Client: The target is a STAS domain-containing protein from Nocardiopsaceae: MKQPTQIVAKVDYIGRGAVVTVPQSIEPWHTRCLREQLLWLLNERIEHLVIDFTPTLSCSSEMREVLERVHTRTQARGIGLSLVLSAESPAAKALEQTGLPRLLRTYADRAEAEGRLQESAAPPESAGSAVPTPRGGGPVARAS

The starting minibinder is: SDAEEFEKRYKEQSKIIEKYSKEDIAILIVIVEAQIESLKKAKGLEKSPILQAILNFNERILQKLKELAQ

Predicted starting complex, target first:
Amino acid sequence: MKQPTQIVAKVDYIGRGAVVTVPQSIEPWHTRCLREQLLWLLNERIEHLVIDFTPTLSCSSEMREVLERVHTRTQARGIGLSLVLSAESPAAKALEQTGLPRLLRTYADRAEAEGRLQESAAPPESAGSAVPTPRGGGPVARAS
Amino acid sequence: SDAEEFEKRYKEQSKIIEKYSKEDIAILIVIVEAQIESLKKAKGLEKSPILQAILNFNERILQKLKELAQ
């Protein structure tokens, strides 16, 4: 069920990460809102961000700048950053000038990226998939 | 302590947001409302302390933003 694109991109939380879907066309208003949305997600303490360009037909210079700023912020905060970007898509050509598709983990399709996020949330099939203990809190540690 | 980290983050973001223009506050409200909606639909929310904490953080920020927007 997809509503018309409002002002923000769709965000799906998967495991300990989030996937943001970049819309087909990027109006100047959408670029500004998308920039703020992506930077806001990095305040939420997710461990990995995936930016999905599957529906995206073009990528402006403003969007390339946004991606570079987001990349810098993810590096500063220790957040993983990956792309969903088909080599044949128009967005791939536009982004190649940034170097980001070669620098970052890039998936050809969204299902592959989602599978990787789900795998990082729980170890695969060992001794029963117990709920992971949060890293910041031992049973008697000050963090809990 | 994830709770302590989110409280620290809330206080930091509150101070930054207090300096926002009305236009920037309006943009952030739209973003935060969308994030809350997405988090409420997230699979496994009830079993994920981290997602519950992210939801609470966004809800507190939204309250702050609405106060600033009057």

Consultant: The structures and binding effects that follow may be plausible, but all are computed, not measured.

Client: What does F6A do? The binder's F6, in helix 1, lies against the target's E44 and R45.

Consultant: It outperforms the start in silico and becomes the working design. A6 makes no lasting contact, while the binder's R9 settles against R45 and is no longer near the target's R77. Easing that repulsion may help, though the binder's Q35 also loses a hydrogen bond to the target's Y13.

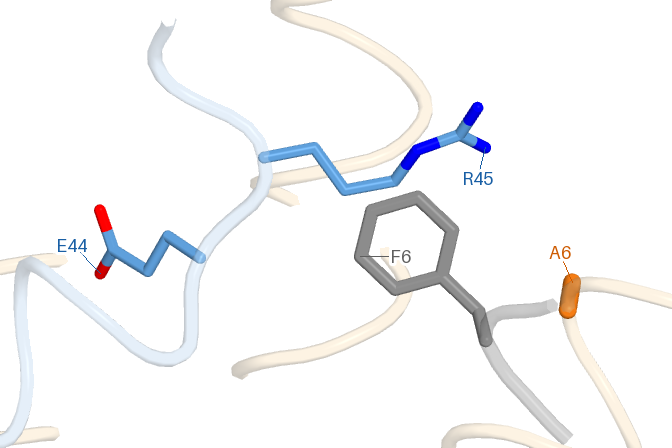
F6A beside target E44 and R45, with the old side chain gray, the new one orange and target residues blue. Throughout, dashed lines are the polar contacts of just the one model drawn; the discussion ignores those that don't recur across predictions.

Client: And N58W? In helix 3, N58 hydrogen-bonds to the target's W40 and E44.

Consultant: The predicted loss is large, and no reliable binding arrangement emerges. A bulky indole probably cannot fit where the small amide makes its bonds.

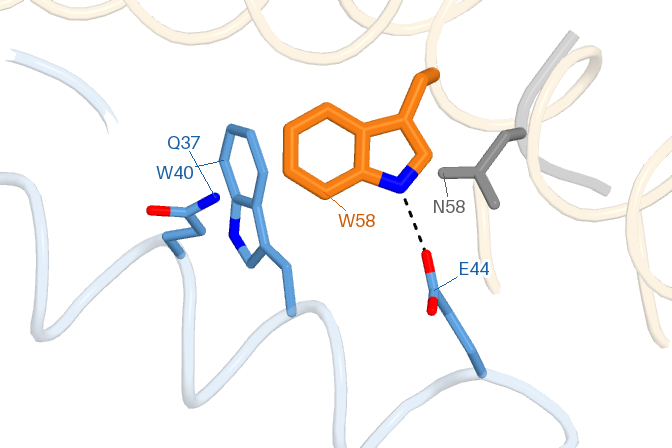
N58W with target Q37, W40 and E44.

Client: What about V30L+I31K+I50W? On the target, V30 grazes V8, I31 rests on E36, Q37 and W40, and I50 meets R16.

Consultant: This mutant is far inferior by the score, and its placement is uncertain. Burying lysine's charge against W40 could be costly, but no substitution can be singled out.

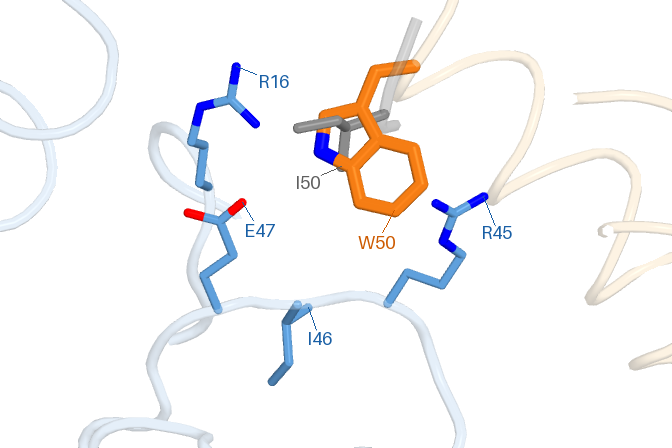
I50W overlaid on the earlier complex, with target R16, R45, I46 and E47.

Client: How does E23W+D24Y+F57T fare? Both helix 2 acids form salt bridges with the target's R32, and F57 leans on its W40.

Consultant: It underperforms badly in silico, with no dependable model of the complex. Both charge pairs and an aromatic contact are given up together, so the cause is unresolved.

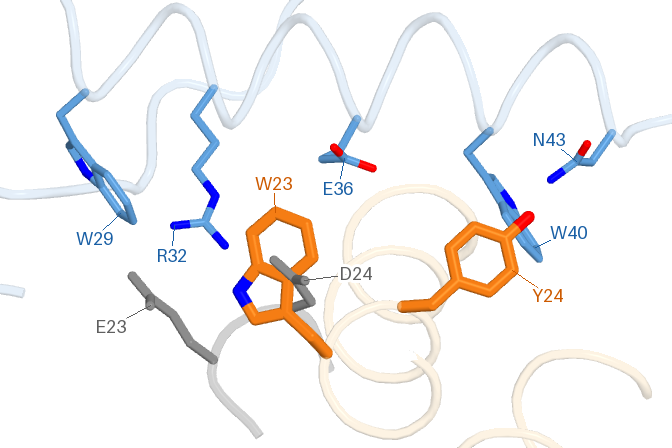
E23W+D24Y overlaid on the earlier complex, with target W29, R32, E36, W40 and N43.

Client: And D24E alone, at that salt bridge to R32?

Consultant: Predicted affinity is essentially unchanged, so D24 stays. The longer glutamate has no steady partner, which suggests this bridge is dispensable.

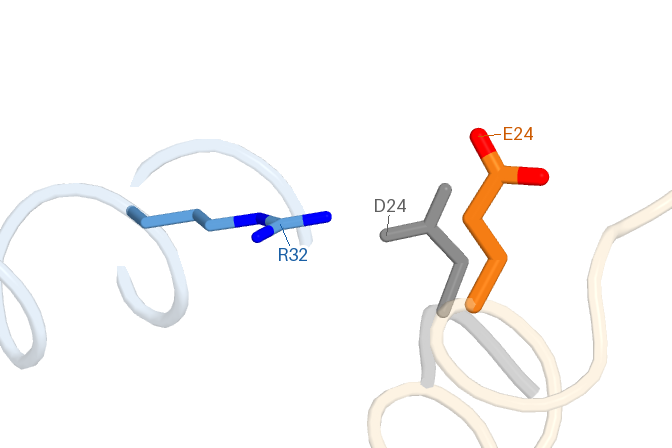
D24E with target R32.

Client: What of A6F+R9E+Q35N? A6 has no stable contact. R9 hydrogen-bonds to the target's N43 backbone and lies against its like-charged R45. Q35, in helix 2, hydrogen-bonds to its Q37.

Consultant: The trio is predicted to boost binding and becomes the working design. F6 returns to R45, E9 touches N43 and pairs with R77, and N35 hydrogen-bonds to Y13 and E44. The binder's E5 also gains a salt bridge to R45. An acid plausibly suits this arginine-rich patch better than another arginine, though the three substitutions share the credit.

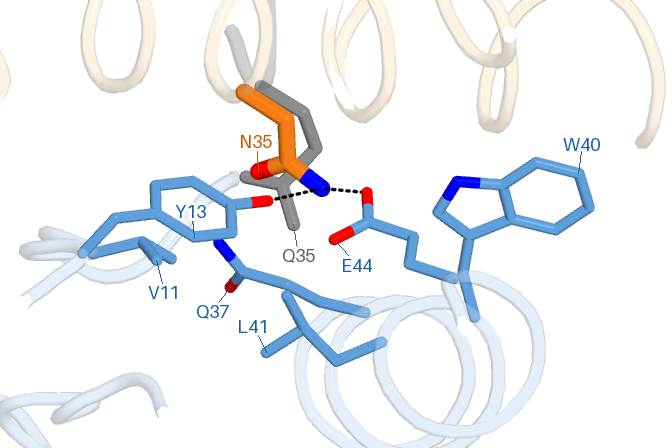
Q35N with target V11, Y13, Q37, W40, L41 and E44.

Client: Next is L39F, where the helix 2 leucine sits against the target's Y13.

Consultant: Predicted affinity is much lower. F39 still meets Y13, and the binder's F6 and I27 even add contacts with the target's E44 and C33. The contacts don't explain the drop, though the ring may be too bulky.

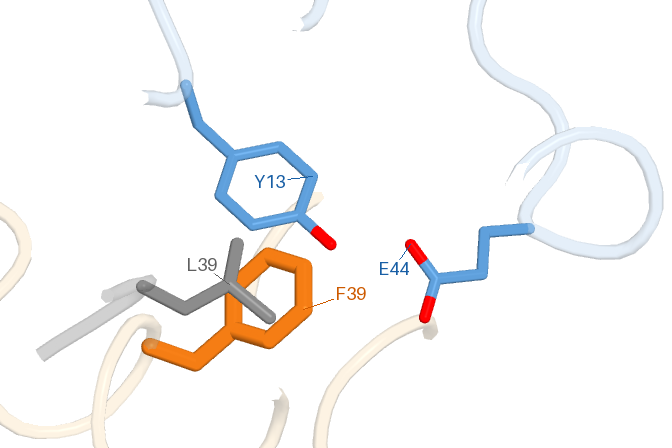
L39F with target Y13 and E44.

Client: What happens with F57Y? F57, in helix 3, now touches both W40 and E44 of the target.

Consultant: It is inferior by the score. Y57 keeps both contacts, so the reason is unclear. Perhaps its hydroxyl is poorly accommodated near the acidic E44.

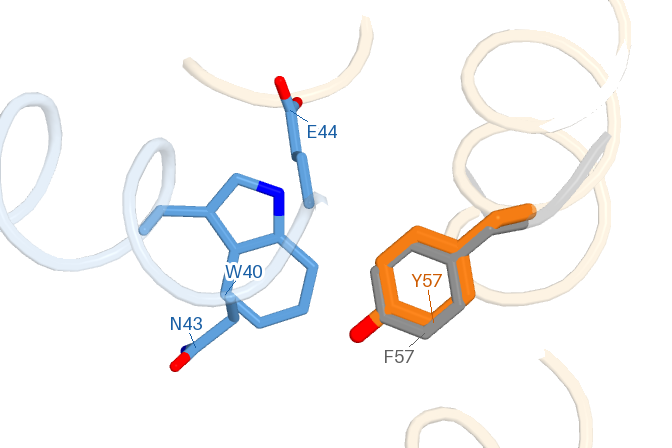
F57Y with target W40, N43 and E44.

Client: And F57V, replacing the same ring against W40 and E44?

Consultant: That is predicted to diminish binding sharply. V57 has no persistent target contact, and the binder's E9 loses N43 and R77, although its I27 picks up C33. Valine seems too short to brace this part of the interface.

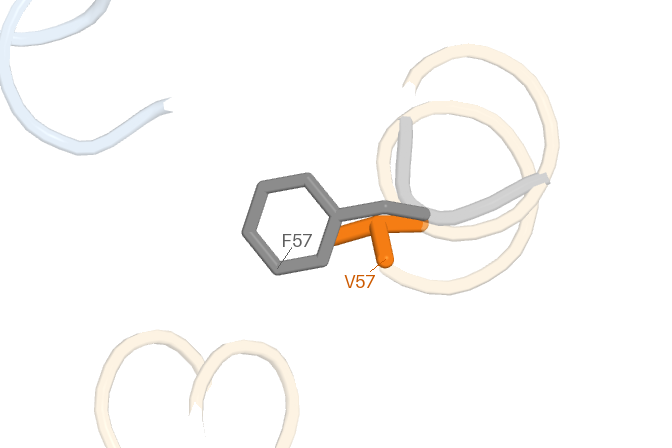
F57V with the old binder overlaid on the new arrangement, and no target residue near enough to draw.

Client: How about E9F? E9 touches the target's N43 and forms a salt bridge with its R77.

Consultant: The result is a large predicted loss. F9 keeps N43 but cannot pair with R77, and the binder's I27 and F57 lose the target's W29 and E44, respectively. That points to a real role for the negative charge in the model.

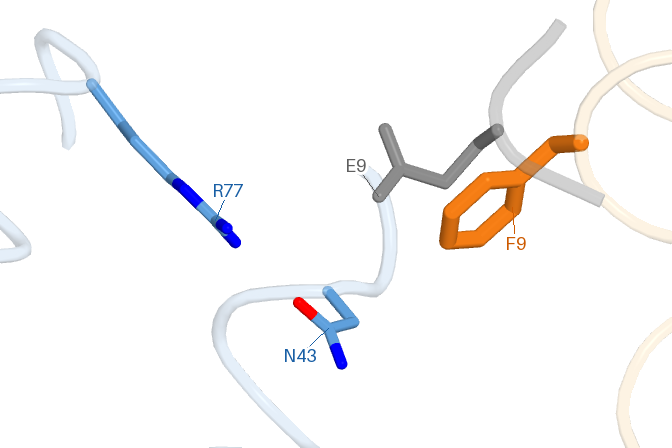
E9F with target N43 and R77.

Client: What does L39A do to the leucine's contact with the target's Y13?

Consultant: The mutant is level by the score and isn't adopted. A39 still touches Y13, while the binder's I54 gains Y13 and its S38 nestles against V11. Neighbors apparently compensate for a smaller residue here, whereas a larger one is hard to accommodate.

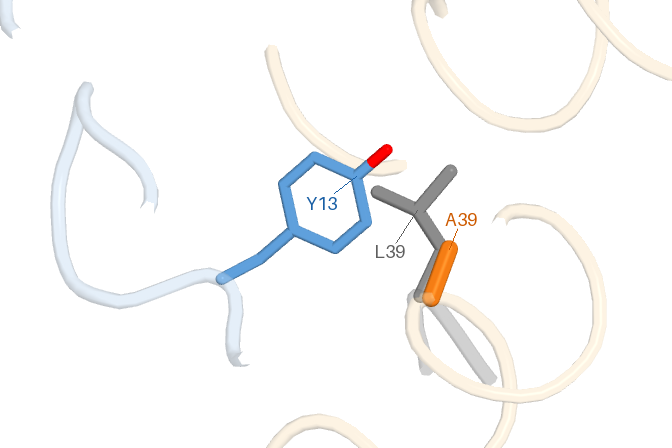
L39A with target Y13.

Client: And I50L? This helix 3 isoleucine lies along the target's R16.

Consultant: Predicted binding holds about steady, and I50 remains. Leucine keeps the R16 contact, though the binder's I27 loses W29. Either aliphatic shape seems adequate beside this loop.

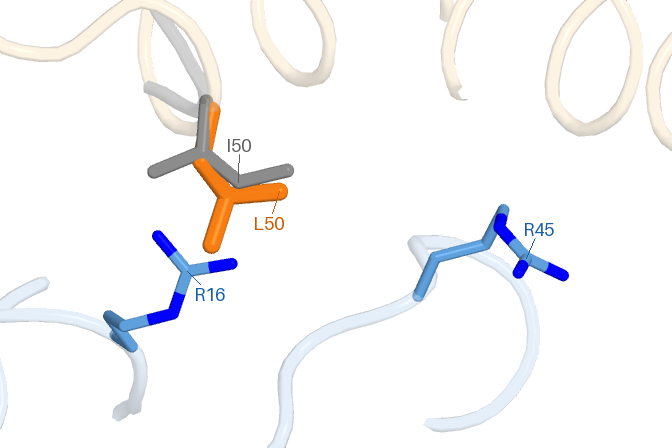
I50L with target R16 and R45.

Client: What about L28W+I31Y+V32N? All three helix 2 residues contact the target's W40, and I31 also meets E36 and Q37.

Consultant: It is far inferior by the score, with no trustworthy placement on the target. Two large rings and a polar amide probably disrupt the close hydrophobic fit around W40, but their effects can't be separated.

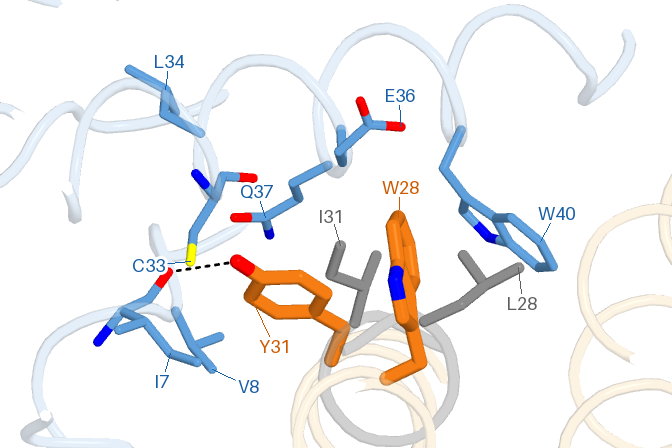
L28W+I31Y with target I7, V8, C33, L34, E36, Q37 and W40.

Client: How does I27M compare? I27, in helix 2, rests against the target's W29.

Consultant: It performs about the same in silico, so I27 is kept. M27 instead reaches R32, C33 and E36, and the binder's I31 gains C33. The flexible chain seems to trade one set of contacts for another of similar worth.

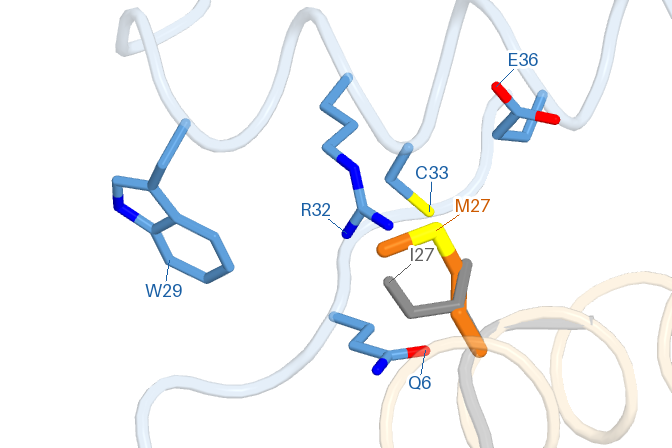
I27M with target Q6, W29, R32, C33 and E36.

Client: And E5L? In helix 1, E5 lies against the target's R45 and forms a salt bridge with it.

Consultant: There is no clear predicted gain or loss, and E5 stays. L5 still touches R45 without the charge pair, and the binder's I27 loses W29. This bridge appears to matter less than the one from E9.

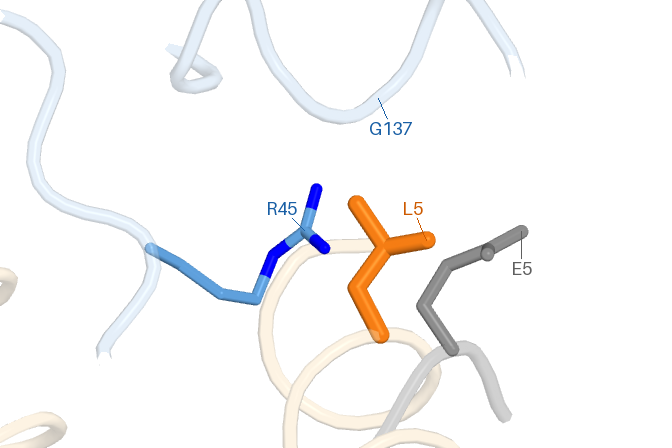
E5L with target R45 and G137.

Client: What of F6M+E9M+I27V? On the target, F6 touches R45, E9 engages N43 and R77, and I27 meets W29.

Consultant: Predicted affinity is lower. M6 has no lasting contact, M9 only brushes N43, and V27 just grazes C33. Losing the R77 salt bridge would fit the E9F result, but the other substitutions may contribute.

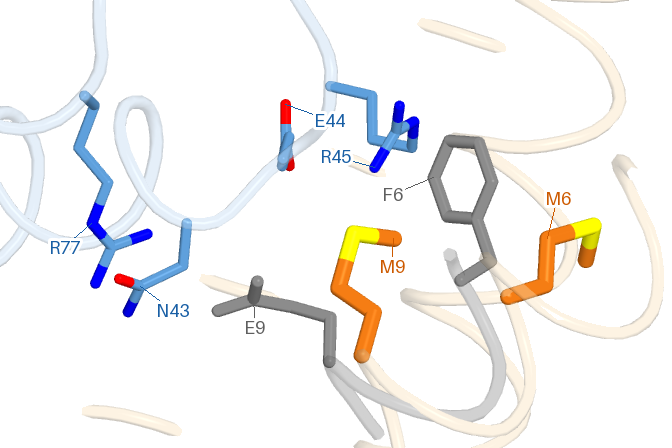
F6M+E9M with target N43, E44, R45 and R77.

Client: And I31M by itself, where isoleucine contacts the target's E36, Q37 and W40?

Consultant: It underperforms the working design in silico. M31 keeps E36 and Q37 but exchanges W40 for the target's I7. Branched isoleucine probably fits against the tryptophan better.

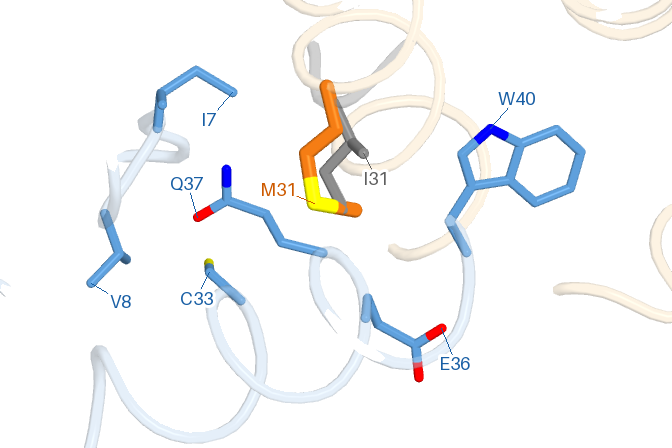
I31M with target I7, V8, C33, E36, Q37 and W40.

Client: Which design comes out best overall?

Consultant: The one produced by A6F+R9E+Q35N. With F6 restored, it differs from the start only by R9E+Q35N, and its predicted binding is far better, with a confidently modelled interface: SDAEEFEKEYKEQSKIIEKYSKEDIAILIVIVEANIESLKKAKGLEKSPILQAILNFNERILQKLKELAQ

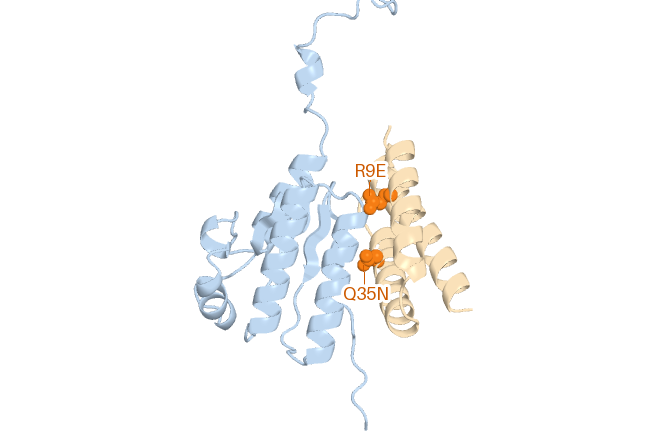
The final complex, with the target pale blue, the binder pale orange and side chains differing from the start as orange spheres.

Client: So what does this target want from a binder?

Consultant: The predictions favor a close hydrophobic fit around the target's W40, supplied by the binder's L28, I31, V32, F57 and I61. Isoleucine is preferred to methionine at 31, and phenylalanine to tyrosine or valine at 57. Small amides supply the hydrogen bonds: N58 to the target's W40 and E44, and N35 to its Y13 and E44, although N35 is never tested alone. Binder position 9 favors an acid facing the target's R77.

There is more latitude at binder positions 5, 24, 27 and 50, where the single substitutions tried are neutral, and 39 accepts leucine or alanine. The predictions argue against bulky rings at 39 and 58, losing the acid at 9, and crowding W40 with large or polar replacements. Additional contacts alone do not ensure a predicted gain.